# Designing a minibinder against a Kineosporia winged helix-turn-helix domain-containing protein

Target sequence: MSAHDADEDRMRLDPATGLLHGPAGTTALTAKEQHLLTALLHGRGQVVARHDLLQALWDVTRGGASRTLDVHIATLRTKLHATGGPRIETVRGTGYRLLPPGPDTAATPNR

Starting binder sequence: SRKKLKKLLKKMRKELKKLVKGKKKLEERLEIFMDTIEDFLEDPEFTKEDLQDAFNDEKDFFAKQ

Predicted structure:
């Protein structure tokens, strides 16, 4: 509890309901999206390797060949944006990390 | 095979729509999910197993609403 709330004053995930609360609103996550977000949060802003996400959330034998991770990243990214929460950055060839909400999610006009 | 995935997605859409019927915010969510999956249909590495995994996750979510 506690320190995690301070690090995420812009976002809170309720594991019992799957509700993600952010500064711009609330959305509900699927089970896979919750687990994916939790794994990215445990990375504390550092890159979480694609292989580690696949191993943690899917089948160890399905390494990096499957698009299942990419689909769930895409759906989760859309939901995070809708809540005004953190952004997911793709680090090509490596994996994904969470970044703070950017100017394009707060006050900056976006194209 | 792409035509087969589109046919399968159409059936999946109908199934999910029954779960969200009458709940406008959930219907909007369903459309966003469909748009996302349709973009992946153009990816030659996107498989039926990927589609099934995404569908199962979304179905389980909607069934609990």
């Amino acid at each position: 509890m506690s320190a995690h709330d301070a690090d995420e004053d812009r976002m809170r995930l309720d594991p019992a309901t799957g509700l993600l609360h952010g500064p711009a609103g609330t959305t509900a996550l699927t089970a896979k999206e919750q687990h994916l977000l939790t794994a990215l949060l445990h990375g504390r802003g550092q890159v979480v390797a694609r292989h580690d996400l696949l191993q943690a959330l899917w089948d160890v034998t399905r390494g990096g060949a499957s698009r299942t991770l990419d689909v769930h990243i895409a759906t989760l990214r859309t939901k995070l944006h809708a809540t005004g929460g953190p952004r997911i950055e793709t680090v090509r060839g490596t994996g994904y990390r969470l970044l703070p909400p950017g100017p394009d999610t707060a006050a900056t006009p976006n194209r | 095979s792409r035509k087969k995935l589109k046919k399968l997605l159409k059936k999946m859409r109908k199934e999910l729509k029954k779960l969200v019927k009458g709940k406008k915010k959930l219907e909007e969510r369903l459309e966003i999910f469909m748009d996302t999956i349709e973009d992946f249909l153009e990816d030659p590495e996107f498989t039926k197993e990927d589609l099934q995994d995404a569908f199962n996750d979304e179905k389980d979510f909607f069934a609990k609403q």

All structures and outcomes here are computed rather than measured, and real binding may differ.

## Helices 2 and 3 and the connecting loop

Candidate 1 combines I37→V, E45→I, D50→E and A54→L, and is expected to reduce affinity greatly. In the parent sequence, loop residue E45 forms a salt bridge with target R67, while D50 in helix 3 hydrogen-bonds to target S66 and the backbone of R67 and T68. Isoleucine cannot supply the charge, and the longer glutamate may overshoot those backbone groups. The candidate cannot be placed reliably on the target, so these explanations are inferences.

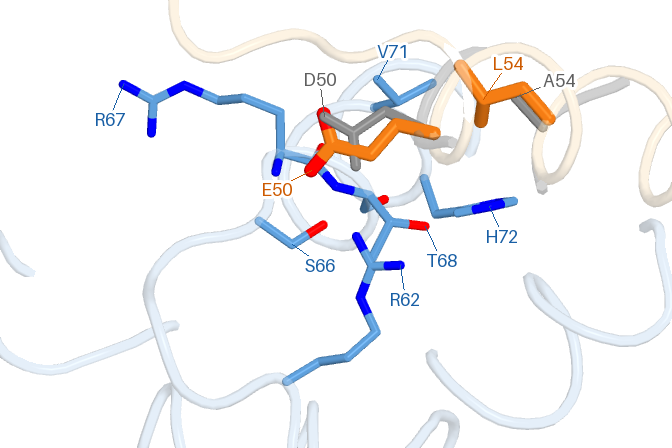
D50→E and A54→L, overlaid on the parent's pose near target S66, R67, T68, V71 and H72, with old side chains gray, new ones orange and target residues blue. Dashes in these pictures mark polar contacts in a single prediction; the text goes by what most predictions agree on, which may be fewer bonds.

Candidate 2, with R13→E, T36→I, F40→A and E58→Y, is strongly disfavored by the calculation. Its position on the target is uncertain. In the parent's helix 2, T36 touches target T75 and F40 covers target D70, V71 and A74. Removing that ring plausibly leaves the patch exposed, although the four mutations are not tested separately.

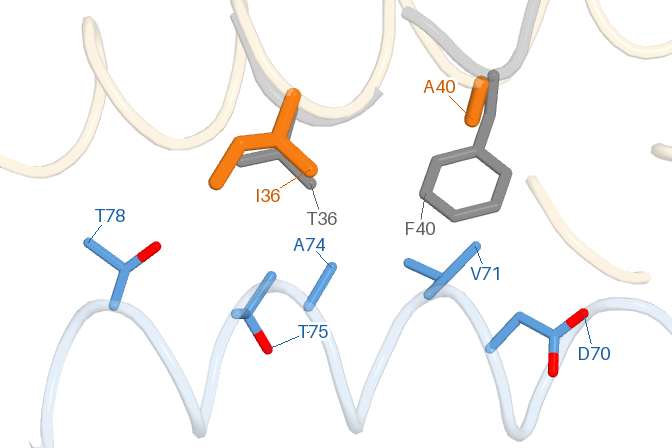
T36→I and F40→A, overlaid on the parent's pose near target D70, V71, A74 and T75.

With F46→Y, D57→E, E58→R and F61→P, candidate 3 is expected to lose much of its affinity. No dependable binding mode emerges. In the parent's helix 3, D57 hydrogen-bonds to target T30 and F61 lies across target A28, L29 and T30. Proline removes the aromatic surface and may also distort the helix.

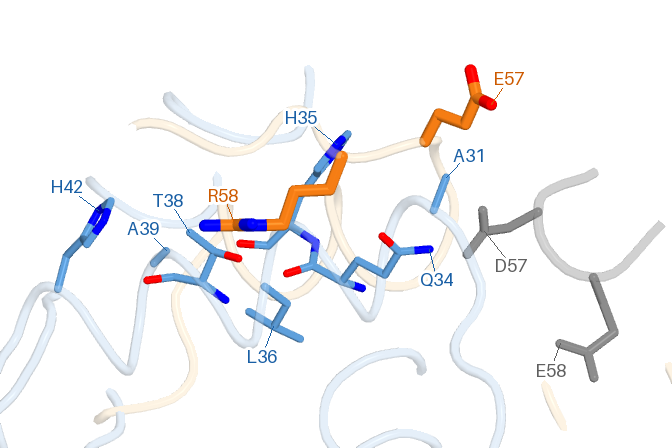
D57→E and E58→R, overlaid on the parent's pose, with target A31, Q34 and H35 drawn.

Candidate 4 carries I32→V, F40→L, D43→N and E45→D, which the calculation heavily disfavors. The parent's loop holds target R67 through salt bridges from D43 and E45. Neutralizing one acid and shortening the other could loosen that hold, while leucine offers target V71 less surface than F40 does. The new contacts cannot be assigned with confidence.

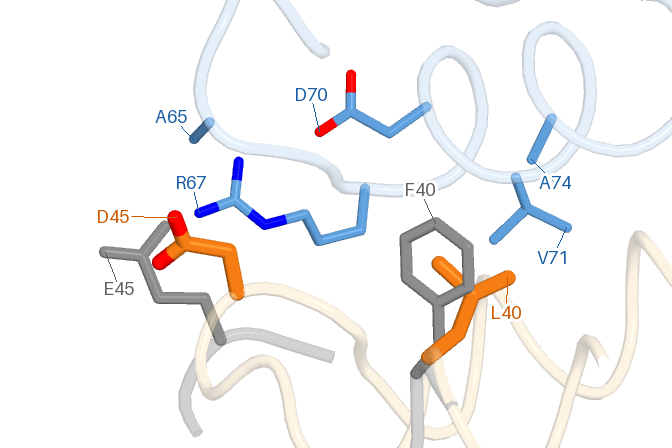
F40→L and E45→D, overlaid on the parent's pose near target R67, D70 and V71.

## Helix 2 and the facing residues of helix 3

Candidate 5 pairs R29→Q with I37→V and is expected to enhance affinity greatly. In helix 2, R29 forms a salt bridge with target E33 and a hydrogen bond to the A28 backbone, but also sits near the positive K79. Neutral Q29 instead hydrogen-bonds to target T27 and K79, plausibly exchanging repulsion for attraction. Binder residue 37 only grazes target V71 in either form, which points to position 29 without proving it. Both mutations enter the parent sequence.

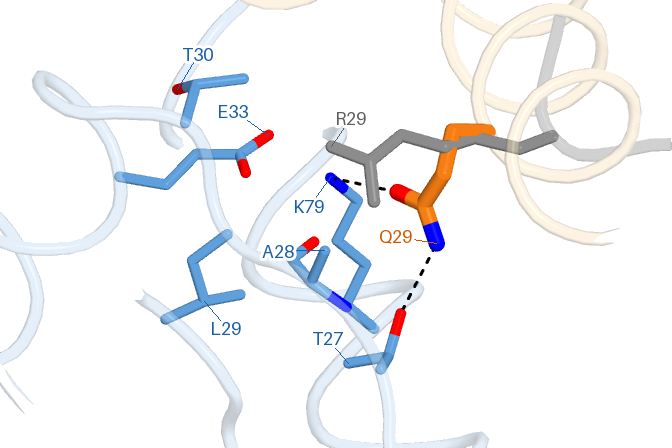
R29→Q beside target T27, A28, E33 and K79.

F40→R and F61→M, in candidate 6, are expected to reduce affinity sharply. The model finds no reliable placement. Both aromatic rings give way to flexible chains, and although arginine might pair with target D70, its charge seems ill suited to nonpolar V71 and the nearby positive R67.

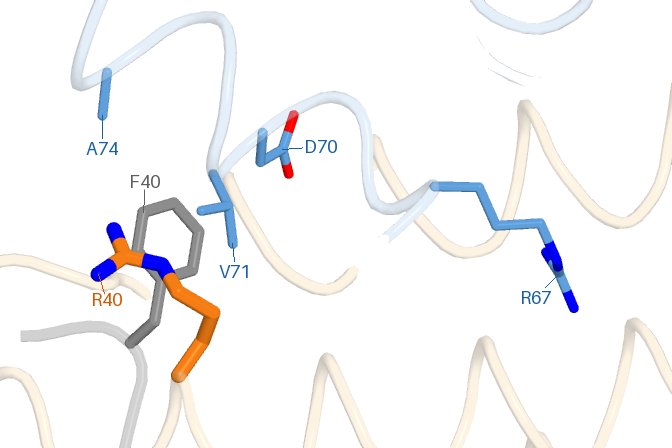
F40→R beside target R67, D70, V71 and A74.

Candidate 7 introduces Q29→M, F33→M, D50→N and F61→T, and is strongly disfavored by the calculation. Methionine cannot reproduce the hydrogen bonds from Q29 to target T27 and K79, asparagine removes the charge beside target R67, and threonine is much smaller than F61. With the binding geometry unresolved, any of these could contribute.

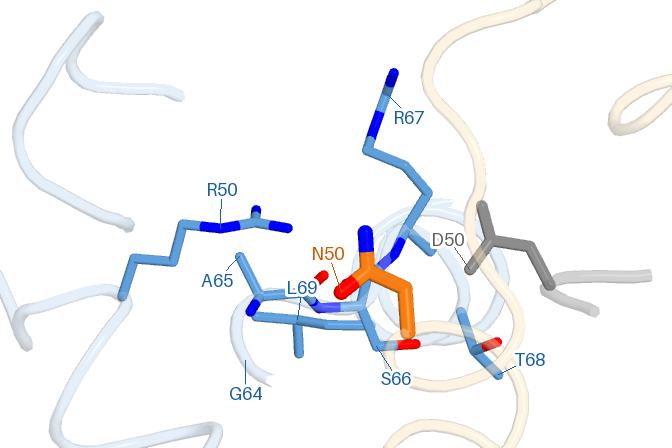
D50→N, overlaid on the parent's pose near target S66, R67 and T68.

For candidate 8, F40→L and F61→S bring a large drop in expected affinity. L40 retains target V71 but loses D70, and S61 only brushes target T30 where phenylalanine spans A28 to T30. Binder Q29 also loses its hydrogen bond to target T27. The smaller side chains apparently cover too little of either patch.

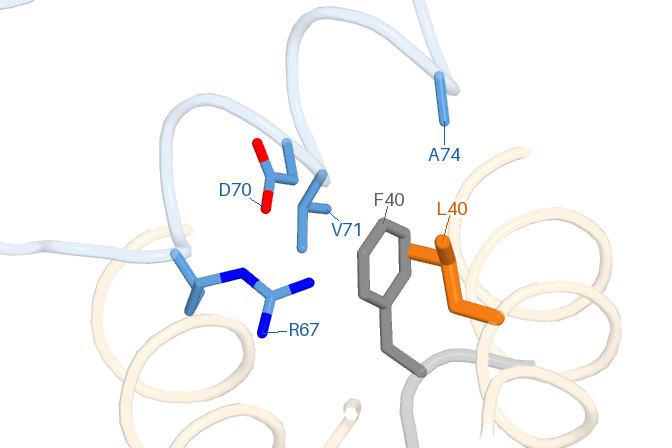
F40→L beside target D70, V71 and A74.

Candidate 9, containing I32→T, T36→I, E49→A and E58→Y, is favored by the calculation. In helix 3, E58 hardly reaches target T30, whereas Y58 rests against target T30, E33 and T75 and hydrogen-bonds to E33 and K79. A49 gains a contact with target A65, where glutamate has no steady partner. In helix 2, T32 keeps target T78 but loses T75, and I36 keeps target A74 and T75 but loses V71.

Tyrosine is an appealing explanation, since it offers both a ring and a hydroxyl, but its effect is not isolated. T36→I and E58→Y also appear in candidate 2, suggesting that F40→A or R13→E causes the loss there. All four mutations of candidate 9 are carried into the parent sequence.

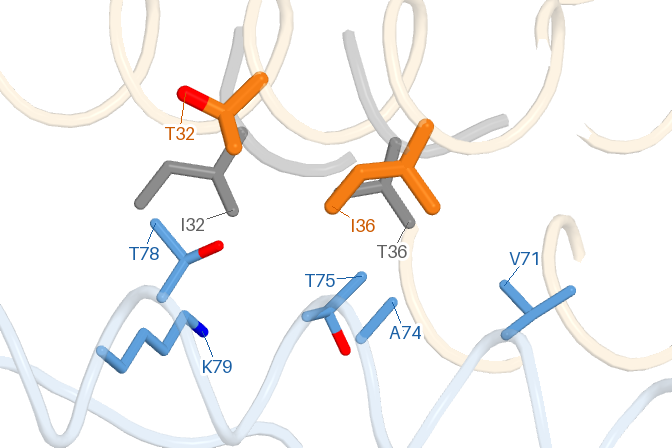
T36→I and I32→T beside target V71, A74, T75 and T78.

## Helix 3 and neighboring positions

Candidate 10 makes the mutations F33→I, F46→Y, D57→S and Y58→H, and is expected to reduce affinity substantially. Its placement is uncertain. The parent's D57 hydrogen-bonds to target T30 and the K32 backbone and touches H72, a span that serine may be too short to cover. Histidine may likewise fall short of target E33 and K79.

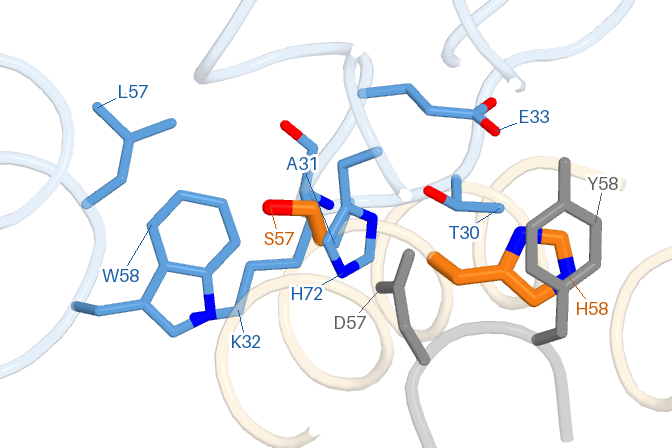
D57→S and Y58→H, overlaid on the parent's pose near target T30, K32, E33 and H72.

The calculation strongly disfavors candidate 11, which has I36→L, D43→E, F46→L and D57→Y. The binder adopts a different pose. Residue 57 moves from target T30, K32 and H72 to T78 and K79, while E43 hydrogen-bonds around target S66 to T68, the site that D50 occupies in the parent. Tyrosine may be too bulky for the aspartate's site, although the other mutations could also drive the shift.

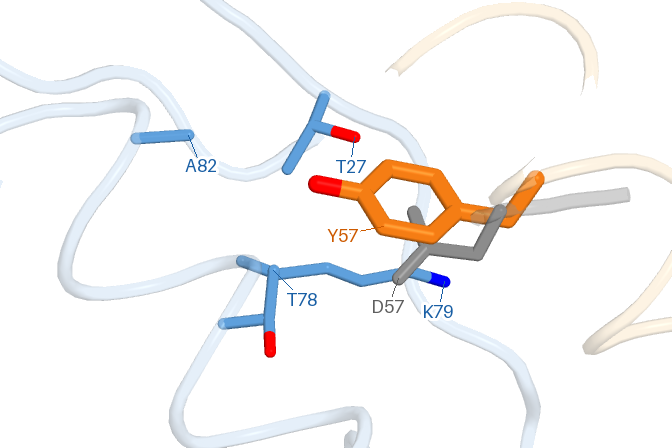
D57→Y near target T78 and K79, with the parent binder overlaid on the new pose.

Candidate 12, with D50→S and F61→I, is expected to bind much more weakly. The parent's D50 accepts hydrogen bonds from the backbone of target S66, R67 and T68, at the start of a helix, where exposed NH groups suit a carboxylate. Serine probably cannot replace this cap, and isoleucine lacks the flat face of F61. No trustworthy pose is available to confirm either idea.

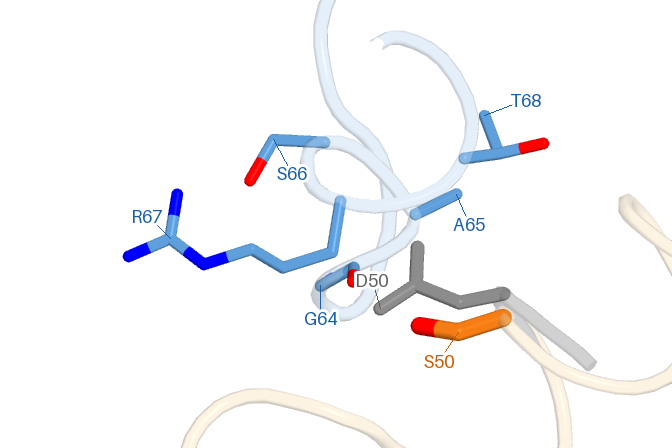
D50→S, overlaid on the parent's pose near target S66, R67 and T68.

Q29→L and F33→R together are expected to reduce affinity in candidate 13. L29 gives up the hydrogen bonds to target T27 and K79. Binder R33, replacing a ring that only skims target T75, forms a salt bridge with target E33 but brings positive charge close to K79, much as R29 does in the starting design. Binder Y58 also loses its contacts with target E33, so the new salt bridge may come at its expense.

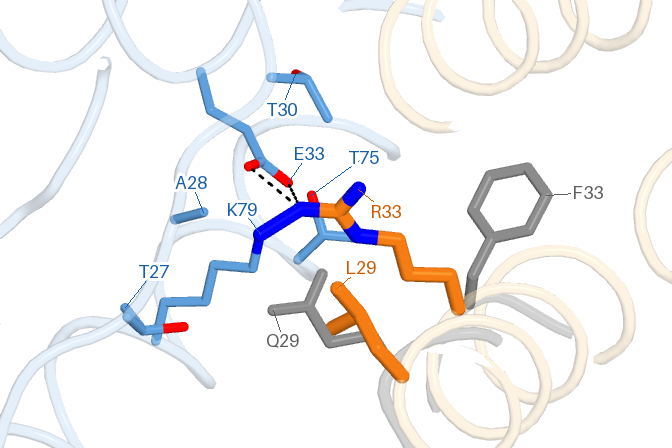
F33→R and Q29→L beside target T27, E33, T75 and K79.

Candidate 14 couples V37→S with F61→T and is heavily disfavored by the calculation. T61 keeps target T30 but leaves A28 and L29, and S37 loses valine's marginal contact with target V71. Binder Q29 no longer hydrogen-bonds to target T27 or K79. As in candidate 8, a small residue at 61 accompanies weaker contact with this target strand.

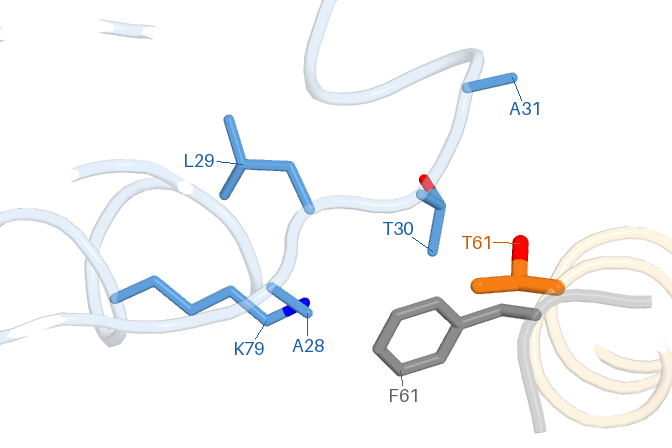
F61→T beside target A28, L29 and T30.

In candidate 15, F40→I, E45→N, A54→E and F61→L are expected to reduce affinity greatly. The binder has no well-defined position. Both rings are replaced, along with the acid at 45 that pairs with target R67. A54 sits close to target T68, V71 and H72, where glutamate may lack room.

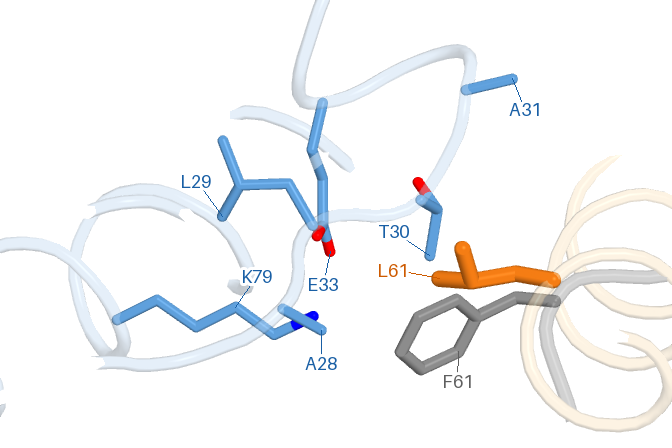
F61→L, overlaid on the parent's pose near target A28, L29 and T30.

Candidate 16, carrying D50→A and D57→G, is strongly disfavored by the calculation. A50 still touches target T68 but makes none of the aspartate's backbone hydrogen bonds, and G57 retains only a faint contact with target T30. Binder D53 also loses its hydrogen bond to target T68. The polar network along helix 3 is thus much depleted, and glycine may additionally destabilize the helix.

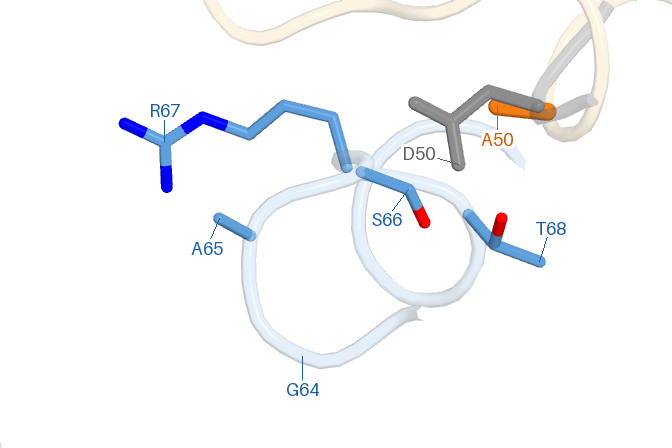
D50→A beside target A65, S66, R67 and T68.

## The complete interface

The best design is candidate 9, which differs from the start by R29→Q, I32→T, T36→I, I37→V, E49→A and E58→Y. Its interface is predicted with confidence, and its expected affinity is far higher than that of the starting binder.

Final binder sequence: SRKKLKKLLKKMRKELKKLVKGKKKLEEQLETFMDIVEDFLEDPEFTKADLQDAFNDYKDFFAKQ

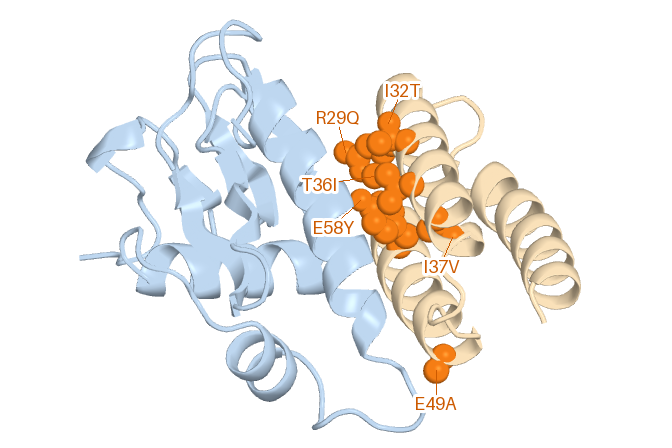
The final complex, with the target pale blue, the binder pale orange and the side chains that differ from the start as orange spheres.

The predictions favor acidic binder residues along one side of the interface. D50 caps the target backbone at S66 to T68, D57 hydrogen-bonds to target T30 and K32, and D43 and E45 pair with target R67. D53, never varied, links target W58, T68 and H72. They also favor phenylalanine at 40, over target D70 and V71, and at 61, across target A28 to T30. Near target K79, the preferred side chains are neutral hydrogen-bonding ones, Q29 and Y58, while T32, I36 and A49 supply small packing contacts.

The predictions argue against positive charge near target K79, nonaromatic replacements for F40 or F61, and changes to the length or charge of D50 and D57. Because every candidate carries several mutations, each of these preferences is inferred from combinations.